The target is ribonuclease H from Candidatus Nomurabacteria.

Target sequence: MNKTLEIYTDGSSLGNPGPGGWGVVIINNEELIINNEKPNTKNQTPKTNIVELGGGDKNTTNNRMELQAVIEALKYINKNYKENEVTINADSAYVLGGVTTWIHGWEKNGWKTANKKPVLNQELWKELISLVREFKGKINWQKVKGHSGHIYNDKADEIATKYASNQKGN

Starting minibinder sequence: QRPGEEAEVERHRRFLEAQEVEAARYANDPSPRGRRERANLREVLPNTIDALEFAKRENPGEAAQYQVLIERAERALRLVQ

Predicted starting complex, target first:
Amino acid sequence: MNKTLEIYTDGSSLGNPGPGGWGVVIINNEELIINNEKPNTKNQTPKTNIVELGGGDKNTTNNRMELQAVIEALKYINKNYKENEVTINADSAYVLGGVTTWIHGWEKNGWKTANKKPVLNQELWKELISLVREFKGKINWQKVKGHSGHIYNDKADEIATKYASNQKGN
Amino acid sequence: QRPGEEAEVERHRRFLEAQEVEAARYANDPSPRGRRERANLREVLPNTIDALEFAKRENPGEAAQYQVLIERAERALRLVQ
């Protein structure tokens, strides 16, 4: 089944470095289509399938948590939605820059900068690209559209912030 | 033939322009948001510089154009340090 999943990711930290968290919201819109396409299912209660994931880290950065959110989303879809088309919505120029632009050069140059220094956060980048290549479906990368009032992006931010705050208390 | 090389330079230029706008916006912002945005740009701009350096090396015909973009990116980085 080639249904499109919508994924929203966000990362947060209370310092840079400091306690942090990541959040993921995965939305399967298939239930709306099923309810409208098949009269035999008209007695089913309409329900949007929403999966929420999150986690914390006691000492991290915002960019590391942005990467971690995407990594965890990719782990989940590789396990549960192997051949789906997915759209990953992120508001991180760091993540989007890497997946669309920087990784090409990094791999060609052995994960070194032009000045022969190790690429920052390369262990997370390597994990991310490995998961992208493992996924048998299609991944579309999208910048979160203008309004910060998008309900699912706000939910991903809420999850990340909650986990970051929980680390501060530990 | 090199039909996409001018388009590739333009892609890098547009990506850098977004970072330059953010750098100027937050260069002198003392708020917690300003400090966070500058810290983020300090990670993003070095990667952009590296990508431009790789593109310059791989595309000698456009090296001067990439060098201009590298210098612009370095200026933006100085704004947020």

All structures and binding outcomes here are computed predictions, not laboratory measurements.

The first step swaps E53Y and F54Y into the starting binder, our initial template. Its E53 grazes target A114, while F54 rests on target G105, N109 and A114. Which bin fits the prediction: stronger binder, weaker binder, or no change?

Result: No change predicted, so the template stays. Y53 still only grazes target A114, Y54 meets target H104, G105, K108 and N109, and binder R57 gains a hydrogen bond to N109. Either aromatic ring seems to fit at 54.

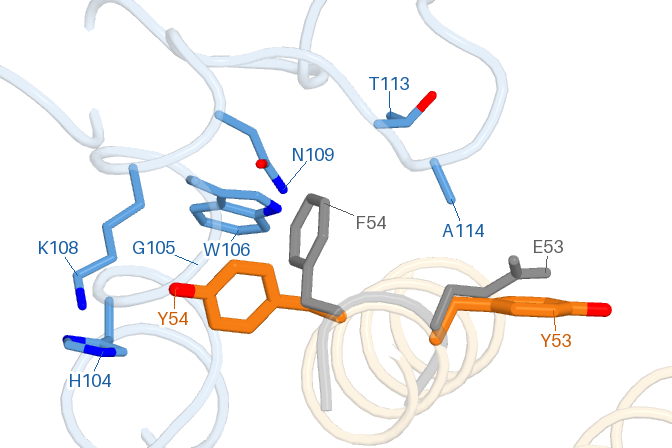
E53Y and F54Y, old side chains gray and new orange, with target G105, K108, N109 and A114 in blue. The close-ups each come from a single predicted structure, whose polar contacts are dashed; some don't hold up in repeat predictions, and the text doesn't count them.

Binder R57 brushes target N109, and E58 forms a salt bridge with target K108. Would the R57K, E58V variant be a stronger or a weaker candidate?

Result: Weaker, the prediction suggests, and both swaps are dropped. K57 skims target A114, and V58 makes no lasting contact. The lost charge pair is a likely cause, though neither swap is tested alone.

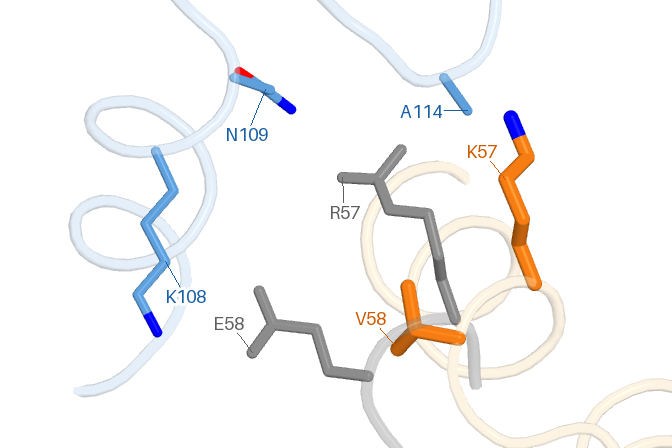
R57K and E58V with target K108, N109 and A114.

Binder V44 sits against target Y94 and W102. Would you estimate that V44L strengthens, weakens or preserves binding?

Result: Preserves it, by this computed estimate, and the template keeps valine. Leucine holds both contacts and adds target A93, so this hydrophobic patch apparently accepts extra bulk without rewarding it.

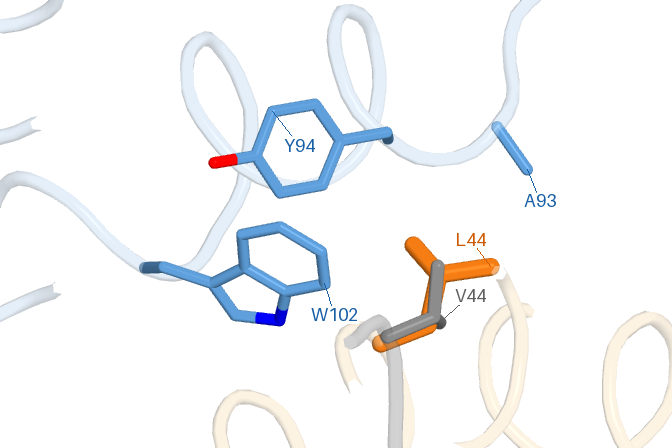
V44L with target A93, Y94 and W102.

In the binder's first helix, R11 hydrogen-bonds to target T101; in its second, N40 grazes target N63. In what direction, if any, would R11I with N40A move binding?

Result: Predicted binding stays put, as does the template. I11 only brushes target T101 and A40 loses touch, but binder H12 settles against T101, perhaps offsetting the lost bond.

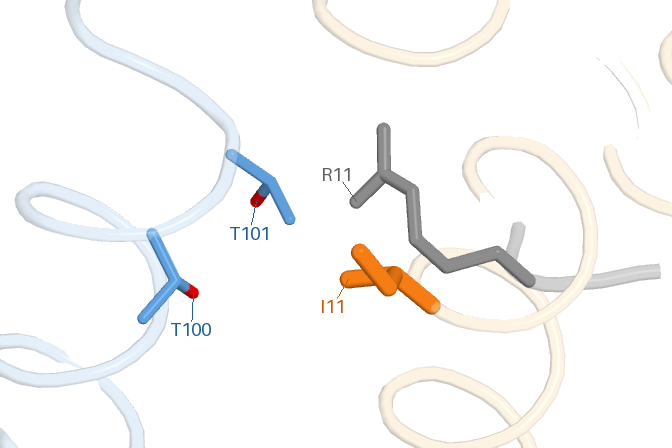
R11I with target T100 and T101.

Binder E43, in the second helix, hydrogen-bonds to target N63. What is the impact of E43S on binding strength?

Result: Predicted strength increases, and E43S enters the template. Serine bonds to the same partner, so the contacts alone do not explain the gain. A short, neutral side chain may make that bond at less cost than a flexible, charged one.

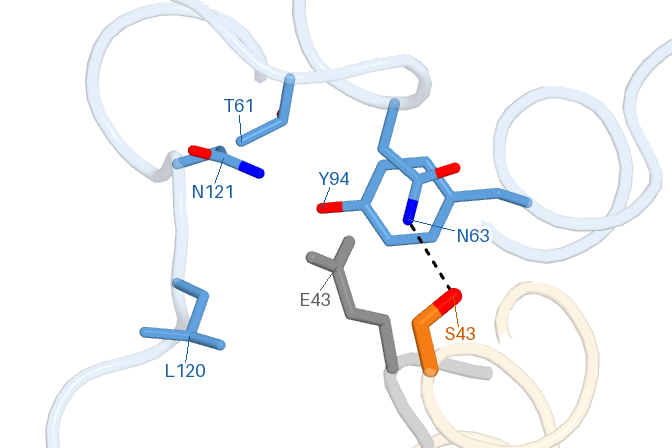
E43S with target T61, N63 and Y94.

Binder N47 lies against target W102 and W106. Where does N47D belong: stronger binder, weaker binder, or no change?

Result: A weaker binder is predicted, so asparagine stays. D47 retains only target W102, and binder R11 loses its hydrogen bond to the backbone of target T100. A negative charge probably sits poorly beside the tryptophans.

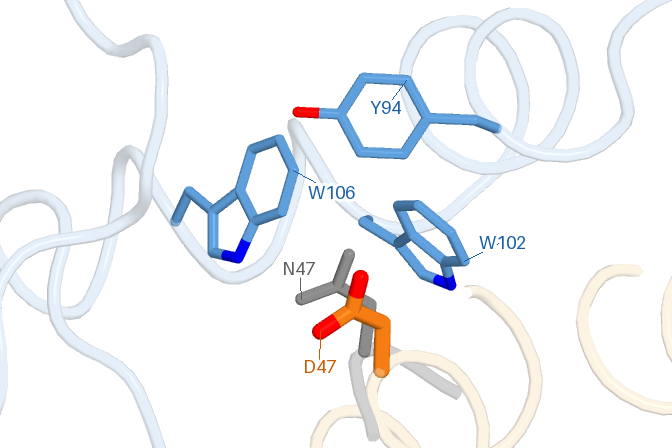
N47D with target Y94, W102 and W106.

Binder F15 rests on target G97 and W102, while A51 lightly touches target T101 and W102. Would F15Y with A51L make a stronger or a weaker candidate?

Result: Much weaker, as modelled, and neither is kept. Y15 shifts to target T101, and L51 meets target W102 and G105. Binder R57 gains a bond to the backbone of target A114, but R11 loses target T100 and F54 loses target G105. The added bulk may crowd the tryptophan.

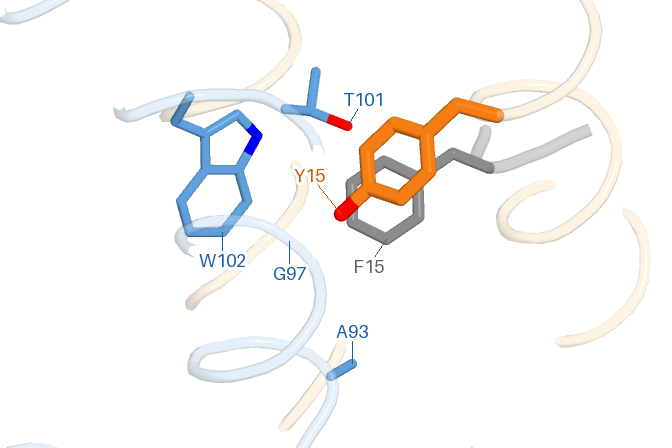
F15Y with target G97, T101 and W102.

Binder R35, in the second helix, has no lasting target contact. What is your best estimate: does R35E strengthen, weaken or preserve binding?

Result: Preserves it, by this prediction, and the template is unchanged. E35 finds no partner either, which may be why reversing the charge matters little. Binder F54 trades target K108 for T113 and A114.

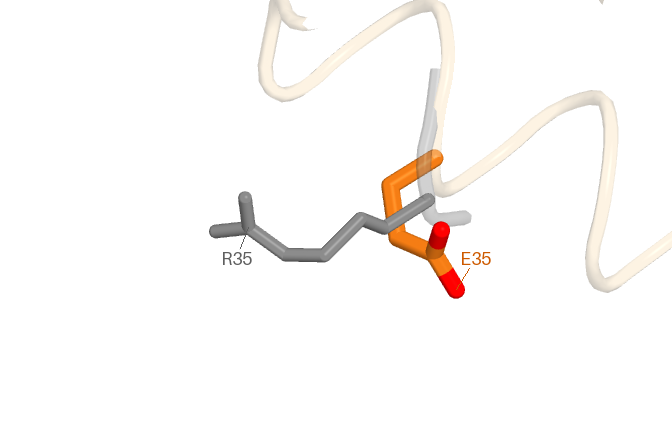
R35E, with no target residue close enough to draw.

Binder D50 touches target T113 and A114 and hydrogen-bonds to the backbone of A114, a residue binder R57 just reaches. Which way, if any, would D50S with R57Q move binding?

Result: Downward, in the prediction, so both are set aside. S50 keeps the packing without the hydrogen bond, and Q57 loses touch. Serine may be too short for that bond, though either swap could be responsible.

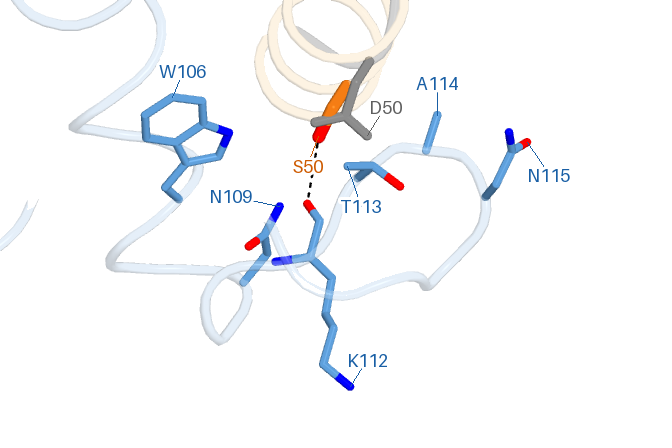
D50S with target W106, T113 and A114.

Binder R33 leans on and hydrogen-bonds to target H147, while E58 pairs with target K108. How do R33Q and E58D affect binding strength?

Result: Computed strength increases, and both join the template. Q33 releases target H147, while D58 keeps the salt bridge. Binder F54 moves from target K108 to T113 and A114, and binder E53 also meets A114. The shorter acid may seat the helix better, but the same F54 shift brings no gain with R35E, so the cause is uncertain.

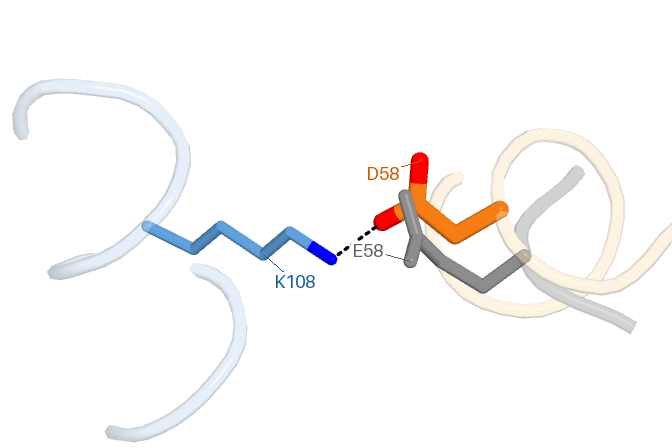
E58D with target K108.

Binder S43 hydrogen-bonds to target N63, and F54 covers target G105, N109, T113 and A114. How would you sort S43A with F54Y: stronger binder, weaker binder, or no change?

Result: Weaker binder, as computed, and the template stands. Y54 keeps the packing and adds bonds to the backbone of target K112 and T113, but A43 scarcely reaches target N63. Since the earlier step containing F54Y is neutral, losing serine's hydroxyl is the likelier cause.

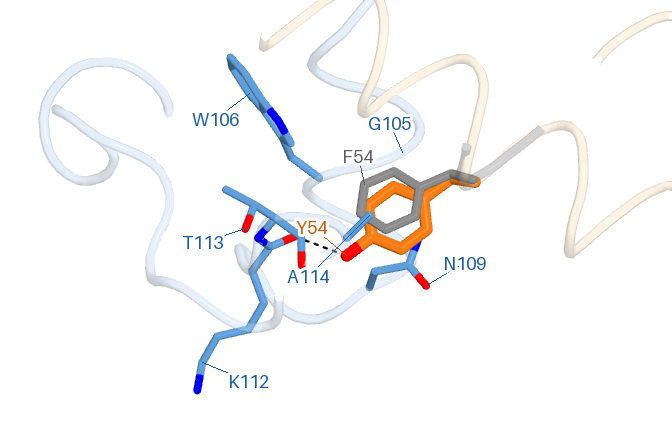
F54Y with target G105, N109, K112, T113 and A114.

P3, in the binder's opening loop, has no settled contact, while binder T48 hydrogen-bonds to target W102. Would the P3V, T48V variant be a stronger or a weaker candidate?

Result: Stronger, the prediction suggests, and it becomes the template. V3 stays free, while V48 lies against target W102. Binder F15 trades target T101 for A93, and E53 leaves target A114. Nonpolar packing may suit the tryptophan better than a hydroxyl, though this step cannot separate the swaps.

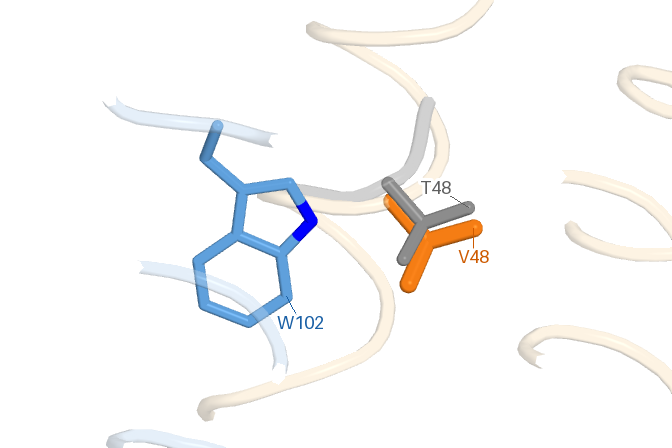
T48V with target W102.

Neither A7 nor E8 in that binder loop holds on to the target. Would you expect A7P with E8S to strengthen, weaken or preserve binding?

Result: They strengthen it, by this computed estimate, and both carry forward. P7 rests on target T101 and H104, while S8 stays free. Binder V3 now reaches target I103 and V132, its backbone bonding to target R133, although binder R11 loses its bonds to target T100 and T101. Proline's rigidity may help lay the loop on the target.

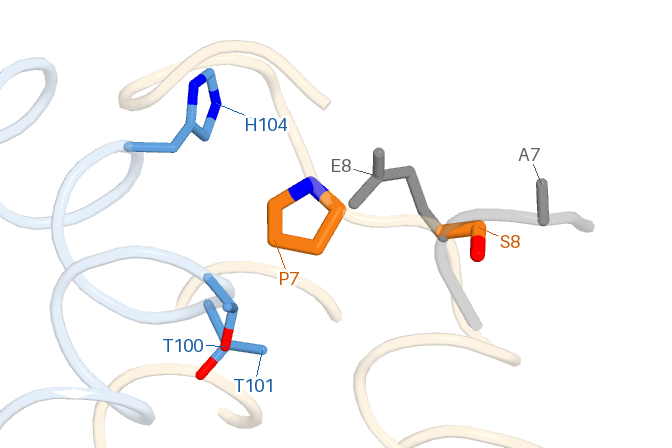
A7P and E8S with target T100, T101 and H104, the old binder overlaid on the new pose.

Binder E6, also in the loop, lies against target H104. In what direction, if any, would E6D move binding?

Result: Downward, as modelled, so glutamate stays. D6 loses contact, and binder V3 lets go of target I103, V132 and R133, though binder D50 regains its bond to target A114. The charge is unchanged, so side-chain length probably helps anchor the loop.

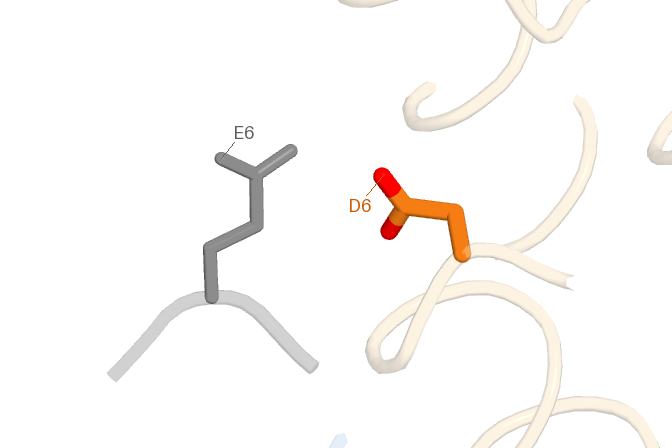
E6D, the old binder overlaid on the new pose, with no target residue close enough to draw.

Binder E6 touches target H104, and D50 rests on target A114. What impact do E6S and D50M have on binding strength?

Result: Predicted strength decreases sharply, and both are dropped. S6 makes no lasting contact, and binder V3 loses the same partners again. M50 meets target W106 and T113, and binder H12 meets target T101. The loop again appears to loosen, and replacing the aspartate may add to the cost.

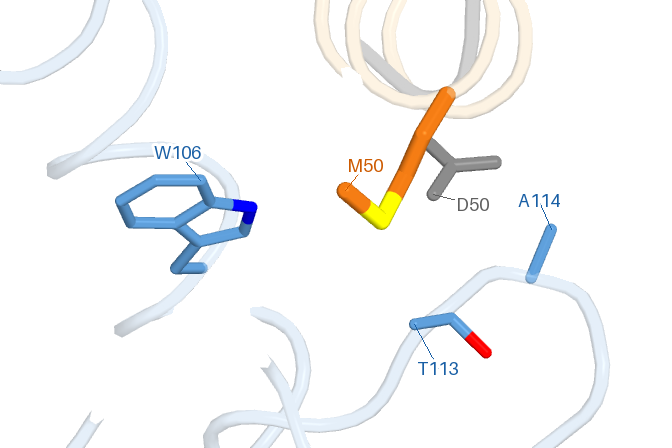
D50M with target W106, T113 and A114.

Binder V3 nestles against target V99, I103 and V132, its backbone bonding to target R133. Which bin fits V3P: stronger binder, weaker binder, or no change?

Result: No change predicted, and valine stays. P3 touches target I129 and V132 and keeps the backbone bond, while binder A51 loses target W102. Either small nonpolar residue seems to serve.

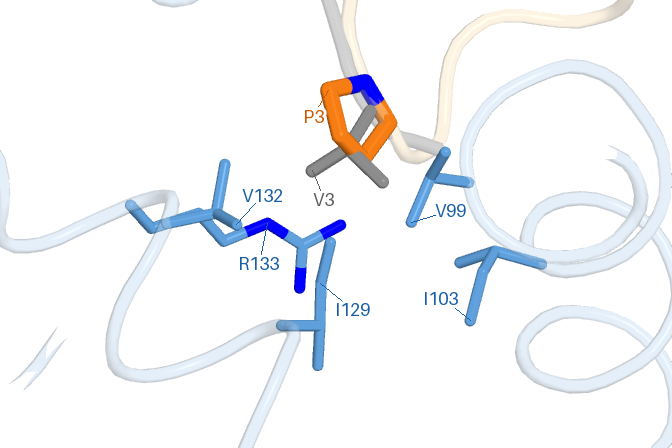
V3P with target V99, I103, I129, V132 and R133.

The best design carries P3V, A7P, E8S, R33Q, E43S, T48V and E58D. It is predicted to bind far better than the start, with a confidently modelled interface.

Final sequence: QRVGEEPSVERHRRFLEAQEVEAARYANDPSPQGRRERANLRSVLPNVIDALEFAKRDNPGEAAQYQVLIERAERALRLVQ

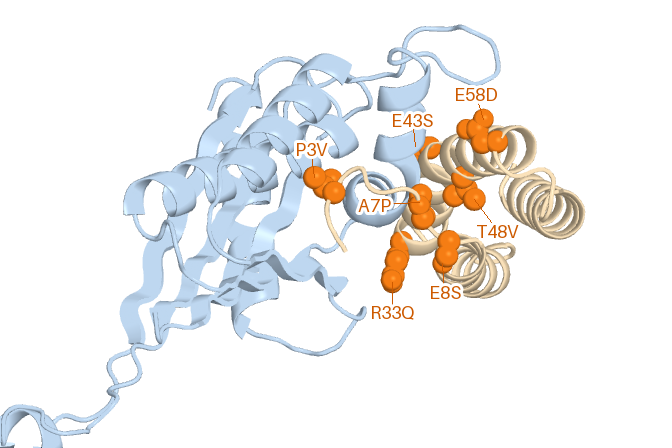
The final complex, target pale blue and binder pale orange, with side chains changed from the start as orange spheres.

What does this target want from a binder?

The predictions favor nonpolar packing around target W102 from binder F15, V44, V48 and a small A51, with neutral N47 alongside. On the flanks, they favor serine at binder 43 for target N63, aspartate at 50 beside target A114, an aromatic ring at 54 over target G105 and N109, and an acid at 58 for target K108. In the binder's loop, they favor E6 and P7 against target H104, with valine or proline at 3 near target V132.

They disfavor a negative charge at binder 47 and a shorter side chain at 6. Less certainly, because these swaps come in pairs, they disfavor enlarging 15 and 51 together, removing the hydroxyl at 43, and giving up the acids at 50 or 58.